# Reading an Antibody Interface, One Edit at a Time

The target is a bacterial (2Fe-2S)-binding protein, and the binder is an antibody Fv with a heavy and a light chain.

Target sequence: MFVAEKKLIHVTSTSDIPNTGFSFEVKNRKIALYMIKDKVYALDDRCTHMRIQMTKGFRNGDIIGCPVHGALFDIATGKVLQAPAYRDIPTFDVIVKNGEVYFDTDQIVDAPELKF

Starting design, heavy then light: VH: EVKLHQSGAELVNPGASVKISCKAPGYTIRLSGIEWVKQRPGHGLEWIGEILPIFDMINYNEKFKDKATFTADTSSNTAYMQLSSLTSDDSAVYYCAKSGFNYWGQGTTVTVSS VL: DIELTQSPSSMYASLGERVTITCKASQDIDINLNWFQQKPGKSPKTLIYHADKLQDGVPSRFSGSGSGQDYSLIISSLEFEDMGIYYCLQNFGYITTFGGGTKLELK

This is the structural model for those sequences.
């Protein structure tokens, strides 16, 4: 059930999510969407090693990489898999209805400006 | 245990090329790449660049882009650095390191005869 | 390129003394700083990674601190085997760079 006071926004269609991720912004925070099969995952679009968008980086299967120096993360969990990063990427929930992706903006409670 | 094992010392003529190997039996270089570093006698450390095979990614320090060429053979878990058109300024110890610099190879001394 | 400035370039210290070596970056590197020790004829040995994380097998008398542009390596009580050259490294920028080194000599 949708809570009447939630700030749910429409983001994109699942068919419009590229393999290397779809980036969008909420409250000055960039969020990346990735598809694994039919499921959508949302992560912070900022590499925890560098202040660079992960959606400008690389992907191999369920693993995404920072465009510089090869920090690796698991898409489904945001877990860091290898140096030089040592911190997990924050994850977020999404709602998918009829192939359309919605994001609850109340998940962004600390919205520091992302600088790239 | 993560260990990086480099090929042995090289004595070479000016203008020649040399290829240094770096075996990484403690991890899979396909998933974690290799950094290359130069140290001349009496000088500090210089980053040459890196290779990450999982993404077919190679980054060179601009100073070395016309000097060094990186390759990797993931089936033998070995990375290589070729140095070309050698001069006396290329005489140095060359190190490989695991991405993130937690583990270093033992170094390979290259001496370019004058 | 991000420049790293180490201080001092060389120093003498006595056994048991607390030693502090600093590394200043030309811009914020968000704790992406490593410390290494190098002894004559040997490869660098990682002491500290990610500004304050102690590498496995490194004695607990070594510690790291700092954030932003300013970082320190601390040896709480100097031992004879701590003689050598200490380097910092940053890998925040596209080009990885090293500090110029700090030579630590006994007495």

Nothing here has been measured: structures and outcomes alike are computed, and each verdict on binding is a prediction taken from how a model rates the interface. Residues are numbered sequentially along each chain as shown.

## 1. Light D30→E with light F92→A

What happens if the acid at light 30, in CDR-L1, grows one carbon longer while the large aromatic at light 92, in CDR-L3, shrinks to alanine?

Result: The edited candidate is more likely to bind, by the model, and becomes the best design so far. D30 forms a salt bridge with target R87; E30 forms one with target R51 instead and also rests against target M50. F92 sits on M50, and the much smaller A92 still touches it. The longer acid probably suits this positively charged patch, but the edits came together, so neither can claim the gain.

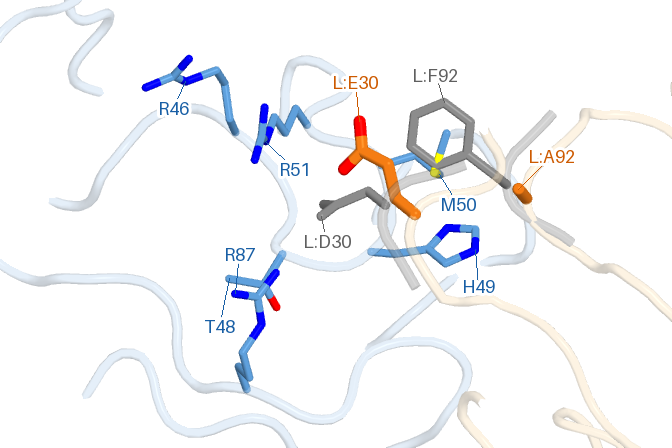
Close-up of light D30→E and light F92→A, with the old side chains gray, the new ones orange and target residues R46, T48, H49, M50, R51 and R87 blue. These views use one predicted model apiece and draw its polar contacts as dashes; the description keeps to bonds found in a majority of the models.

## 2. Light G93→Y

Light G93, in CDR-L3, has no side chain. Does a tyrosine here put empty space to use?

Result: Predicted affinity is essentially unchanged, so the best design so far keeps G93. The backbone at 93 hydrogen-bonds to target H69 before and after, and Y93 adds packing against target M50. Elsewhere, heavy N59 and light Y94 gain hydrogen bonds, while light N32 loses its bond to the backbone of target H49. The added ring contact probably brings little net benefit.

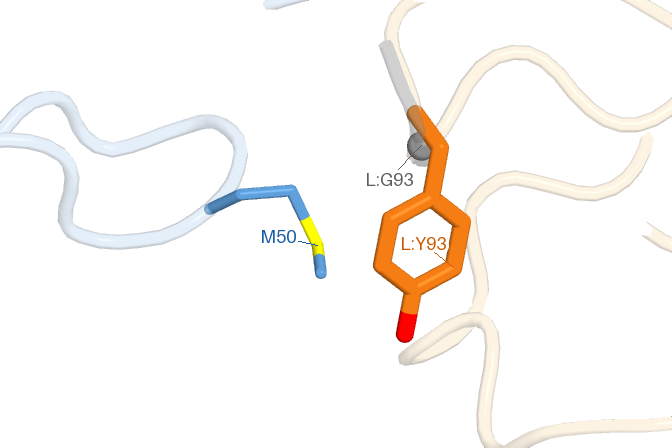
Close-up of light G93→Y, with target residue M50 drawn.

## 3. Heavy F55→S with light A92→N

Can two small polar residues serve at heavy 55, in CDR-H2, and light 92, in CDR-L3?

Result: This candidate is far less likely to bind, by the model, and both edits are dropped. In the best design so far, F55 lies in a largely greasy area formed by target F58, R59, N60, I64, G65 and L72, while A92 touches M50. For the edited pair the model settles on no trustworthy pose, so the new contacts cannot be read. Serine is too small and polar to replace F55's broad hydrophobic contact, which may be part of the trouble, but the pair leaves the blame unassigned.

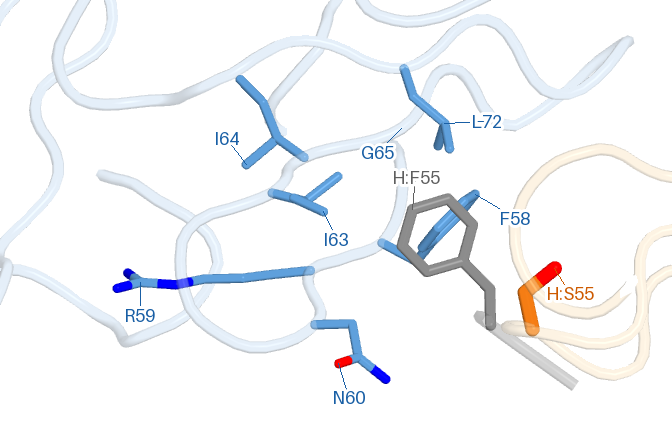
Close-up of heavy F55→S, with target residues F58, R59, N60, I63, I64, G65 and L72 drawn.

## 4. Heavy G33→A, heavy F55→N and heavy G100→P

Three heavy-chain loops change at once: G33 in CDR-H1 gains a methyl group, F55 in CDR-H2 becomes a polar asparagine, and G100 in CDR-H3 becomes proline. Does the combination work?

Result: Predicted affinity increases, and all three edits are carried forward. The binder also shifts on the target. G33 made no lasting contact, whereas A33 packs on target H69. N55 gives up F55's hydrophobic contacts for a side-chain hydrogen bond to the backbone of target P67. G100 only grazed target A83 and Y86; P100 packs on A83 and P84. Heavy W47 and E50 lose their packing on H69, while L31 and I54 gain contact with F58. The new contacts may outweigh those losses, but the trial cannot rank the three edits.

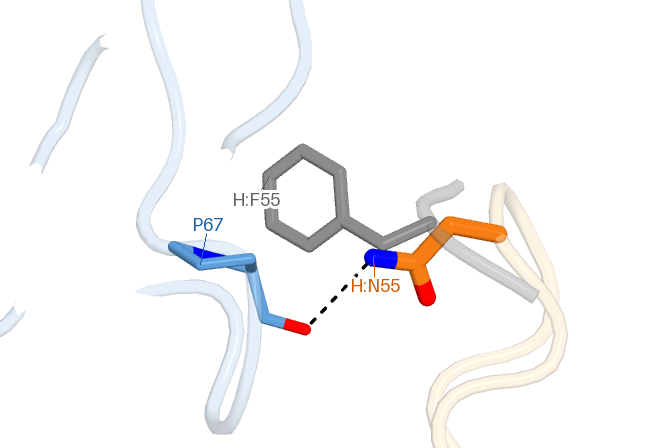
Close-up of heavy F55→N, with the old binder laid onto the new pose and target residue P67 drawn.

## 5. Heavy E50→T

E50, in CDR-H2, carries a negative charge. Would a smaller, neutral threonine do as well?

Result: The model sees no real difference, and E50 stays in the best design so far. E50 hydrogen-bonds to target H69, while T50 has no steady contact with the target. Heavy S32 also loses its hydrogen bond to target Q82, and heavy M57 its packing on target V68. Three contacts vanish at almost no predicted cost, and the contact list does not explain why.

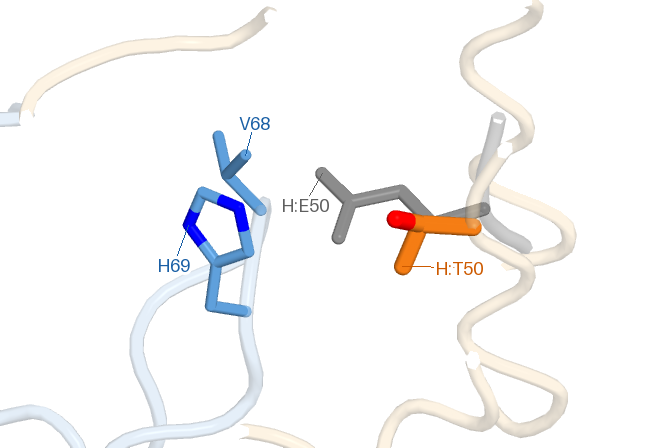
Close-up of heavy E50→T, with target residues V68 and H69 drawn.

## 6. Heavy N55→W

Heavy 55, in CDR-H2, now holds asparagine. Does a large aromatic belong there after all?

Result: The tryptophan candidate is less likely to bind, by the model, so N55 remains. W55 packs on target F58, G65 and L72, but the side-chain hydrogen bond from N55 to the backbone of P67 is gone. Heavy L31 loses its contact with F58, and L52 its contact with P67, even as heavy E50 and M57 gain packing. In this pose, the bulky ring probably costs more by displacing its neighbours than it earns in hydrophobic contact.

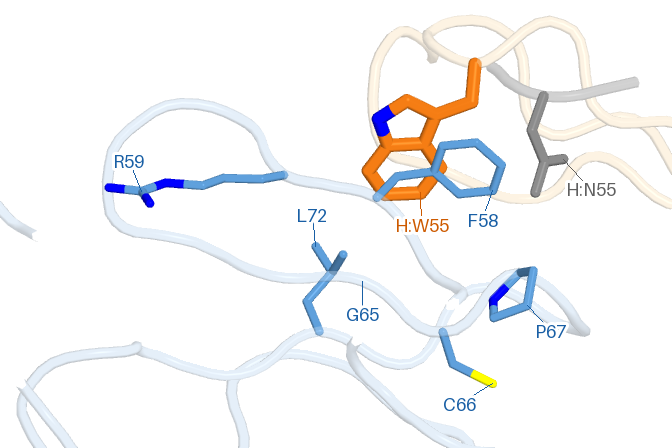
Close-up of heavy N55→W, with target residues F58, R59, G65, C66, P67 and L72 drawn.

## 7. Heavy L31→Y

L31, in CDR-H1, is purely greasy. What does an aromatic with a polar hydroxyl do in its place?

Result: Predicted affinity increases, and Y31 joins the best design so far. Leucine and tyrosine both pack on target F58 and N60, but with tyrosine the backbone at 31 also hydrogen-bonds to target Q82. Nearby, heavy A33 gains a backbone hydrogen bond with target H69, and heavy E50 and L52 pack on that histidine. Tyrosine, both aromatic and polar, likely suits a spot that pairs a phenylalanine with an asparagine.

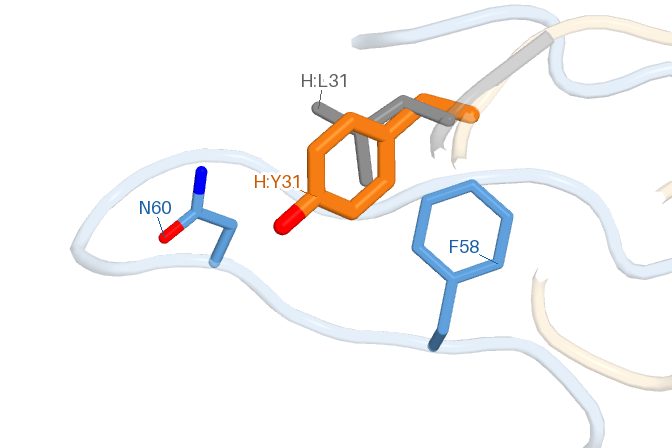
Close-up of heavy L31→Y, with target residues F58 and N60 drawn.

## 8. Heavy Y31→W with heavy L52→D

How does the interface take a larger aromatic at heavy 31, in CDR-H1, together with an acid at heavy 52, in CDR-H2?

Result: Predicted affinity falls steeply, and both edits are discarded. Y31 packs on target F58 and N60, and L52 on target P67, V68, H69 and G70. The edited candidate yields no pose the model trusts, so its contacts stay unknown. Placing a charge where leucine packs against P67 and V68 is a plausible cause, though W31 may share it.

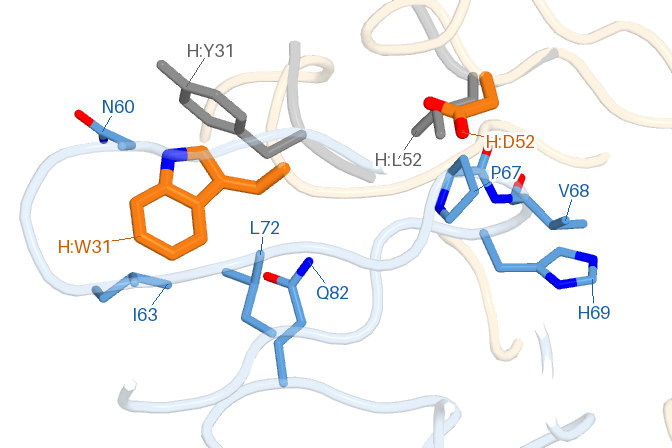
Close-up of heavy Y31→W and heavy L52→D, with the variant laid onto the earlier design's pose and target residues N60, I63, P67, V68, H69, L72 and Q82 drawn.

## 9. Light N91→Q

N91 is in CDR-L3. Does lengthening its side chain by one carbon, while keeping the same amide, help?

Result: The candidate is less likely to bind, by the model, and N91 is kept. The backbone hydrogen bond to target H49 survives, Q91 adds a hydrogen bond and packing to target H69, and heavy S32 regains a bond to Q82. On paper the interface looks richer, so the contacts do not explain the decline.

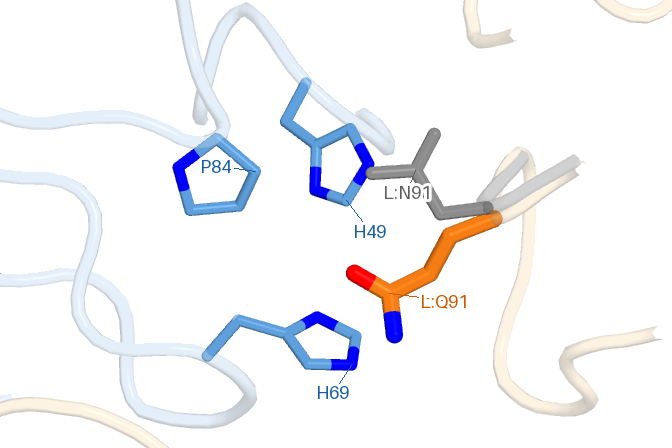
Close-up of light N91→Q, with target residues H49, H69 and P84 drawn.

## 10. Heavy Y31→L with light N91→S

Leucine returns to heavy 31, in CDR-H1, while light 91, in CDR-L3, becomes a small serine. Can the interface absorb both?

Result: It cannot, according to the model: predicted affinity drops sharply, and the best design so far stands. The binder shifts, and L31 packs on target I63 and L72 rather than F58 and N60. The backbone at light 91 still bonds to H49 and now to H69 as well, but heavy A33 and E50 lose their contacts with H69. Losing tyrosine's mixed aromatic and polar character may contribute; the share due to S91 is unknown.

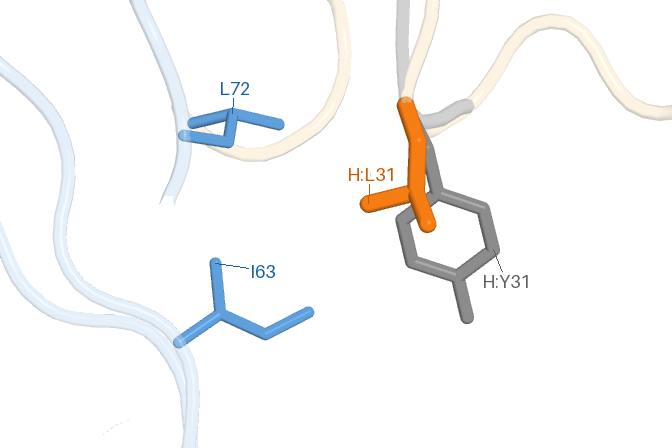
Close-up of heavy Y31→L, with the old binder laid onto the new pose and target residues I63 and L72 drawn.

## 11. Heavy Y31→R, heavy S32→R and light H50→L

Two arginines enter CDR-H1 side by side, and H50 in CDR-L2 turns hydrophobic. Does the target accept them?

Result: This candidate is far less likely to bind, by the model, and none of the three edits is kept. Beforehand, Y31 packs on F58 and N60, S32 lies near H69 and Q82 with little contact, and light H50 packs on target Y86. Afterwards no reliable pose emerges. Two adjacent positive charges probably fit poorly where an aromatic met F58, but the trial does not separate them from H50→L.

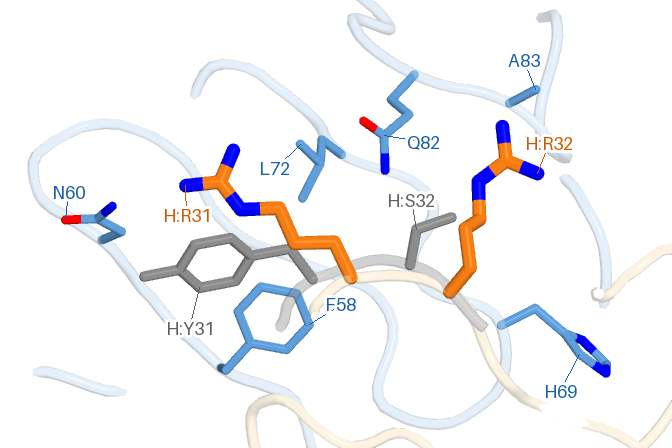
Close-up of heavy Y31→R and heavy S32→R, with target residues F58, N60, H69, L72, Q82 and A83 drawn.

## 12. Heavy E35→H

E35, at the CDR-H1 end nearest the framework, is acidic. What if it becomes histidine?

Result: Predicted affinity decreases, so E35 stays. E35 itself makes only slight contact with target H69, and H35 makes no steady contact. The larger changes lie around it: heavy A33 loses its backbone hydrogen bond with H69, E50 its packing there, and P100 its packing on P84, despite new hydrogen bonds from Y31 and S32. Removing a negative charge near H69 may unsettle this region.

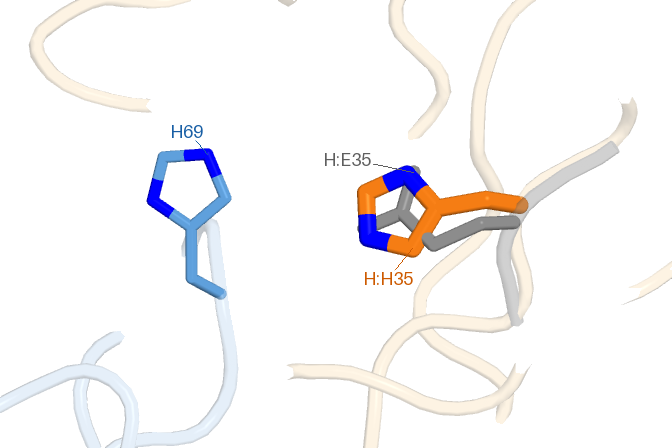
Close-up of heavy E35→H, with target residue H69 drawn.

## 13. Light I31→M

I31, in CDR-L1, is branched and greasy. Does a more flexible methionine change anything?

Result: Hardly anything: the prediction is level, and I31 is retained. Isoleucine merely brushes target R87 and F116, and methionine makes no steady contact. A swap between two hydrophobic residues at the margin probably has little to act on.

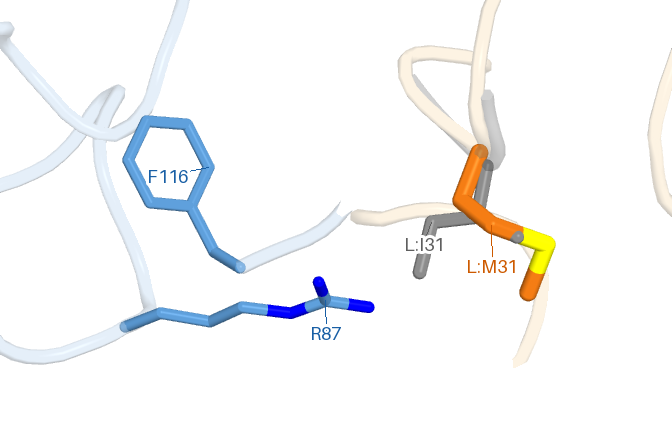
Close-up of light I31→M, with target residues R87 and F116 drawn.

## 14. Heavy E50→D

Threonine removed the charge at heavy 50, in CDR-H2. What if the charge stays but the side chain shortens?

Result: The aspartate candidate is more likely to bind, by the model, and becomes the best design so far. E50 both hydrogen-bonds to and packs on target H69; D50 keeps the hydrogen bond and loses the packing. A shorter acid may simply fit better here, but the contacts alone do not account for the gain.

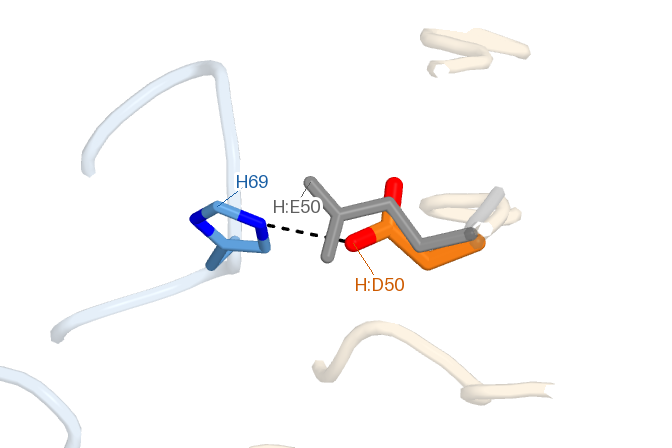
Close-up of heavy E50→D, with target residue H69 drawn.

## 15. Heavy M57→F with light N91→Y

Two aromatics arrive, one at heavy 57 in CDR-H2 and one at light 91 in CDR-L3. Do they find partners?

Result: Predicted affinity increases, and both edits are carried forward. M57 and F57 each pack on target V68. At light 91 the backbone hydrogen bond to H49 holds, while Y91 adds packing on target H49, P84 and Y86. That broad aromatic contact is the likelier source of the gain, though F57 arrived with it and cannot be ruled out.

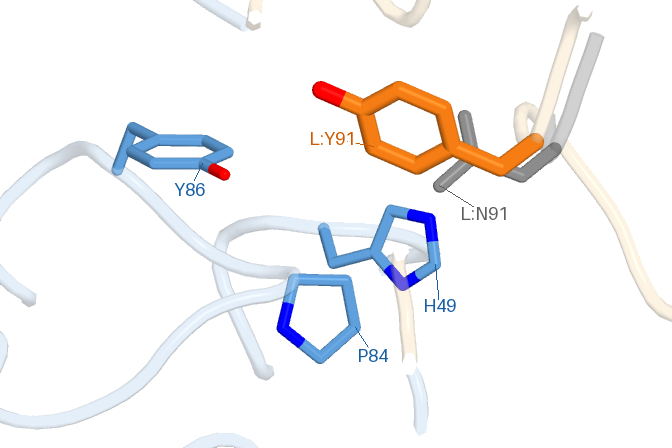
Close-up of light N91→Y, with target residues H49, P84 and Y86 drawn.

## 16. Heavy I54→N with light E30→R

Heavy I54, in CDR-H2, becomes polar, and light E30, in CDR-L1, reverses its charge. How much does the interface mind?

Result: A great deal, by the model: the candidate is far less likely to bind, and both edits are rejected. N54 still packs on target F58. E30's salt bridge with target R51 disappears, leaving R30 close to that like-charged arginine, although it packs on F116 and hydrogen-bonds to the backbone of H49. Heavy Y31 also loses its contact with N60. Charge repulsion at R51 is a reasonable suspect, with I54→N as a possible accomplice.

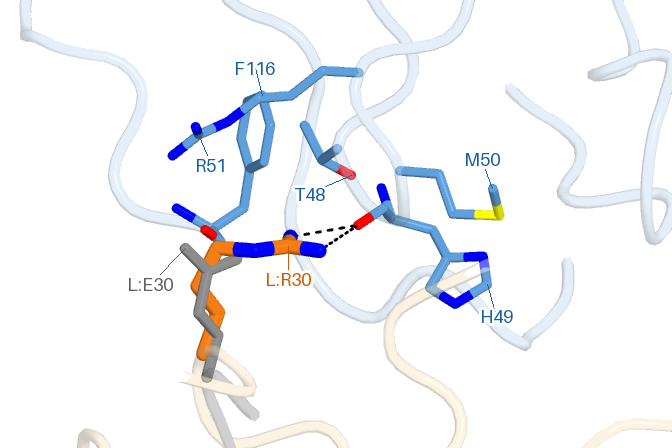
Close-up of light E30→R, with target residues T48, H49, M50, R51 and F116 drawn.

## The design that comes out best

The overall best is the candidate from trial 15, which the model rates far more likely to bind than the starting design. It carries heavy L31→Y, G33→A, E50→D, F55→N, M57→F and G100→P, with light D30→E, N91→Y and F92→A.

Final design, heavy then light: VH: EVKLHQSGAELVNPGASVKISCKAPGYTIRYSAIEWVKQRPGHGLEWIGDILPINDFINYNEKFKDKATFTADTSSNTAYMQLSSLTSDDSAVYYCAKSPFNYWGQGTTVTVSS VL: DIELTQSPSSMYASLGERVTITCKASQDIEINLNWFQQKPGKSPKTLIYHADKLQDGVPSRFSGSGSGQDYSLIISSLEFEDMGIYYCLQYAGYITTFGGGTKLELK

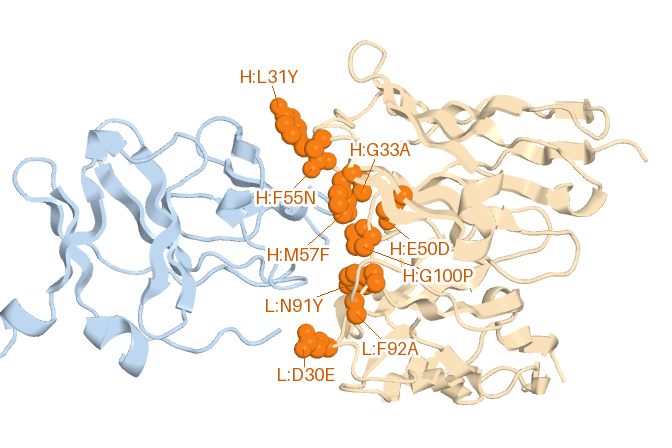
The whole final complex, with the target pale blue, the binder pale orange and the side chains that differ from the start shown as orange spheres.

## What this target wants from a binder

The predictions favor tyrosine at heavy 31, against target F58 and N60. It beat leucine in a single swap; tryptophan, leucine and arginine there all fared far worse later, but always alongside other edits. At heavy 50 they favor a short acid facing H69: aspartate improved on glutamate, while threonine merely matched it. Heavy E35 is best left acidic.

At heavy 55, asparagine, bonded to the backbone of P67, is favored over tryptophan in the present pose. Its advantage over the original phenylalanine is less certain, because the binder shifted and two other edits came along. Heavy L52 and I54 supply hydrophobic contact; polar or charged replacements appeared only in failing pairs, so caution is wiser than a firm rule.

On the light chain, an acid at 30 suits the arginines R51 and R87, and a positive charge there looks risky. Tyrosine at 91 is promising against H49, P84 and Y86, whereas glutamine alone lowered the prediction. Light 31 and 93 tolerated their single edits without gain, so effort is better spent elsewhere.

Above all, the predictions caution against counting contacts: glutamine at light 91 added some and fared worse, while aspartate at heavy 50 lost one and fared better.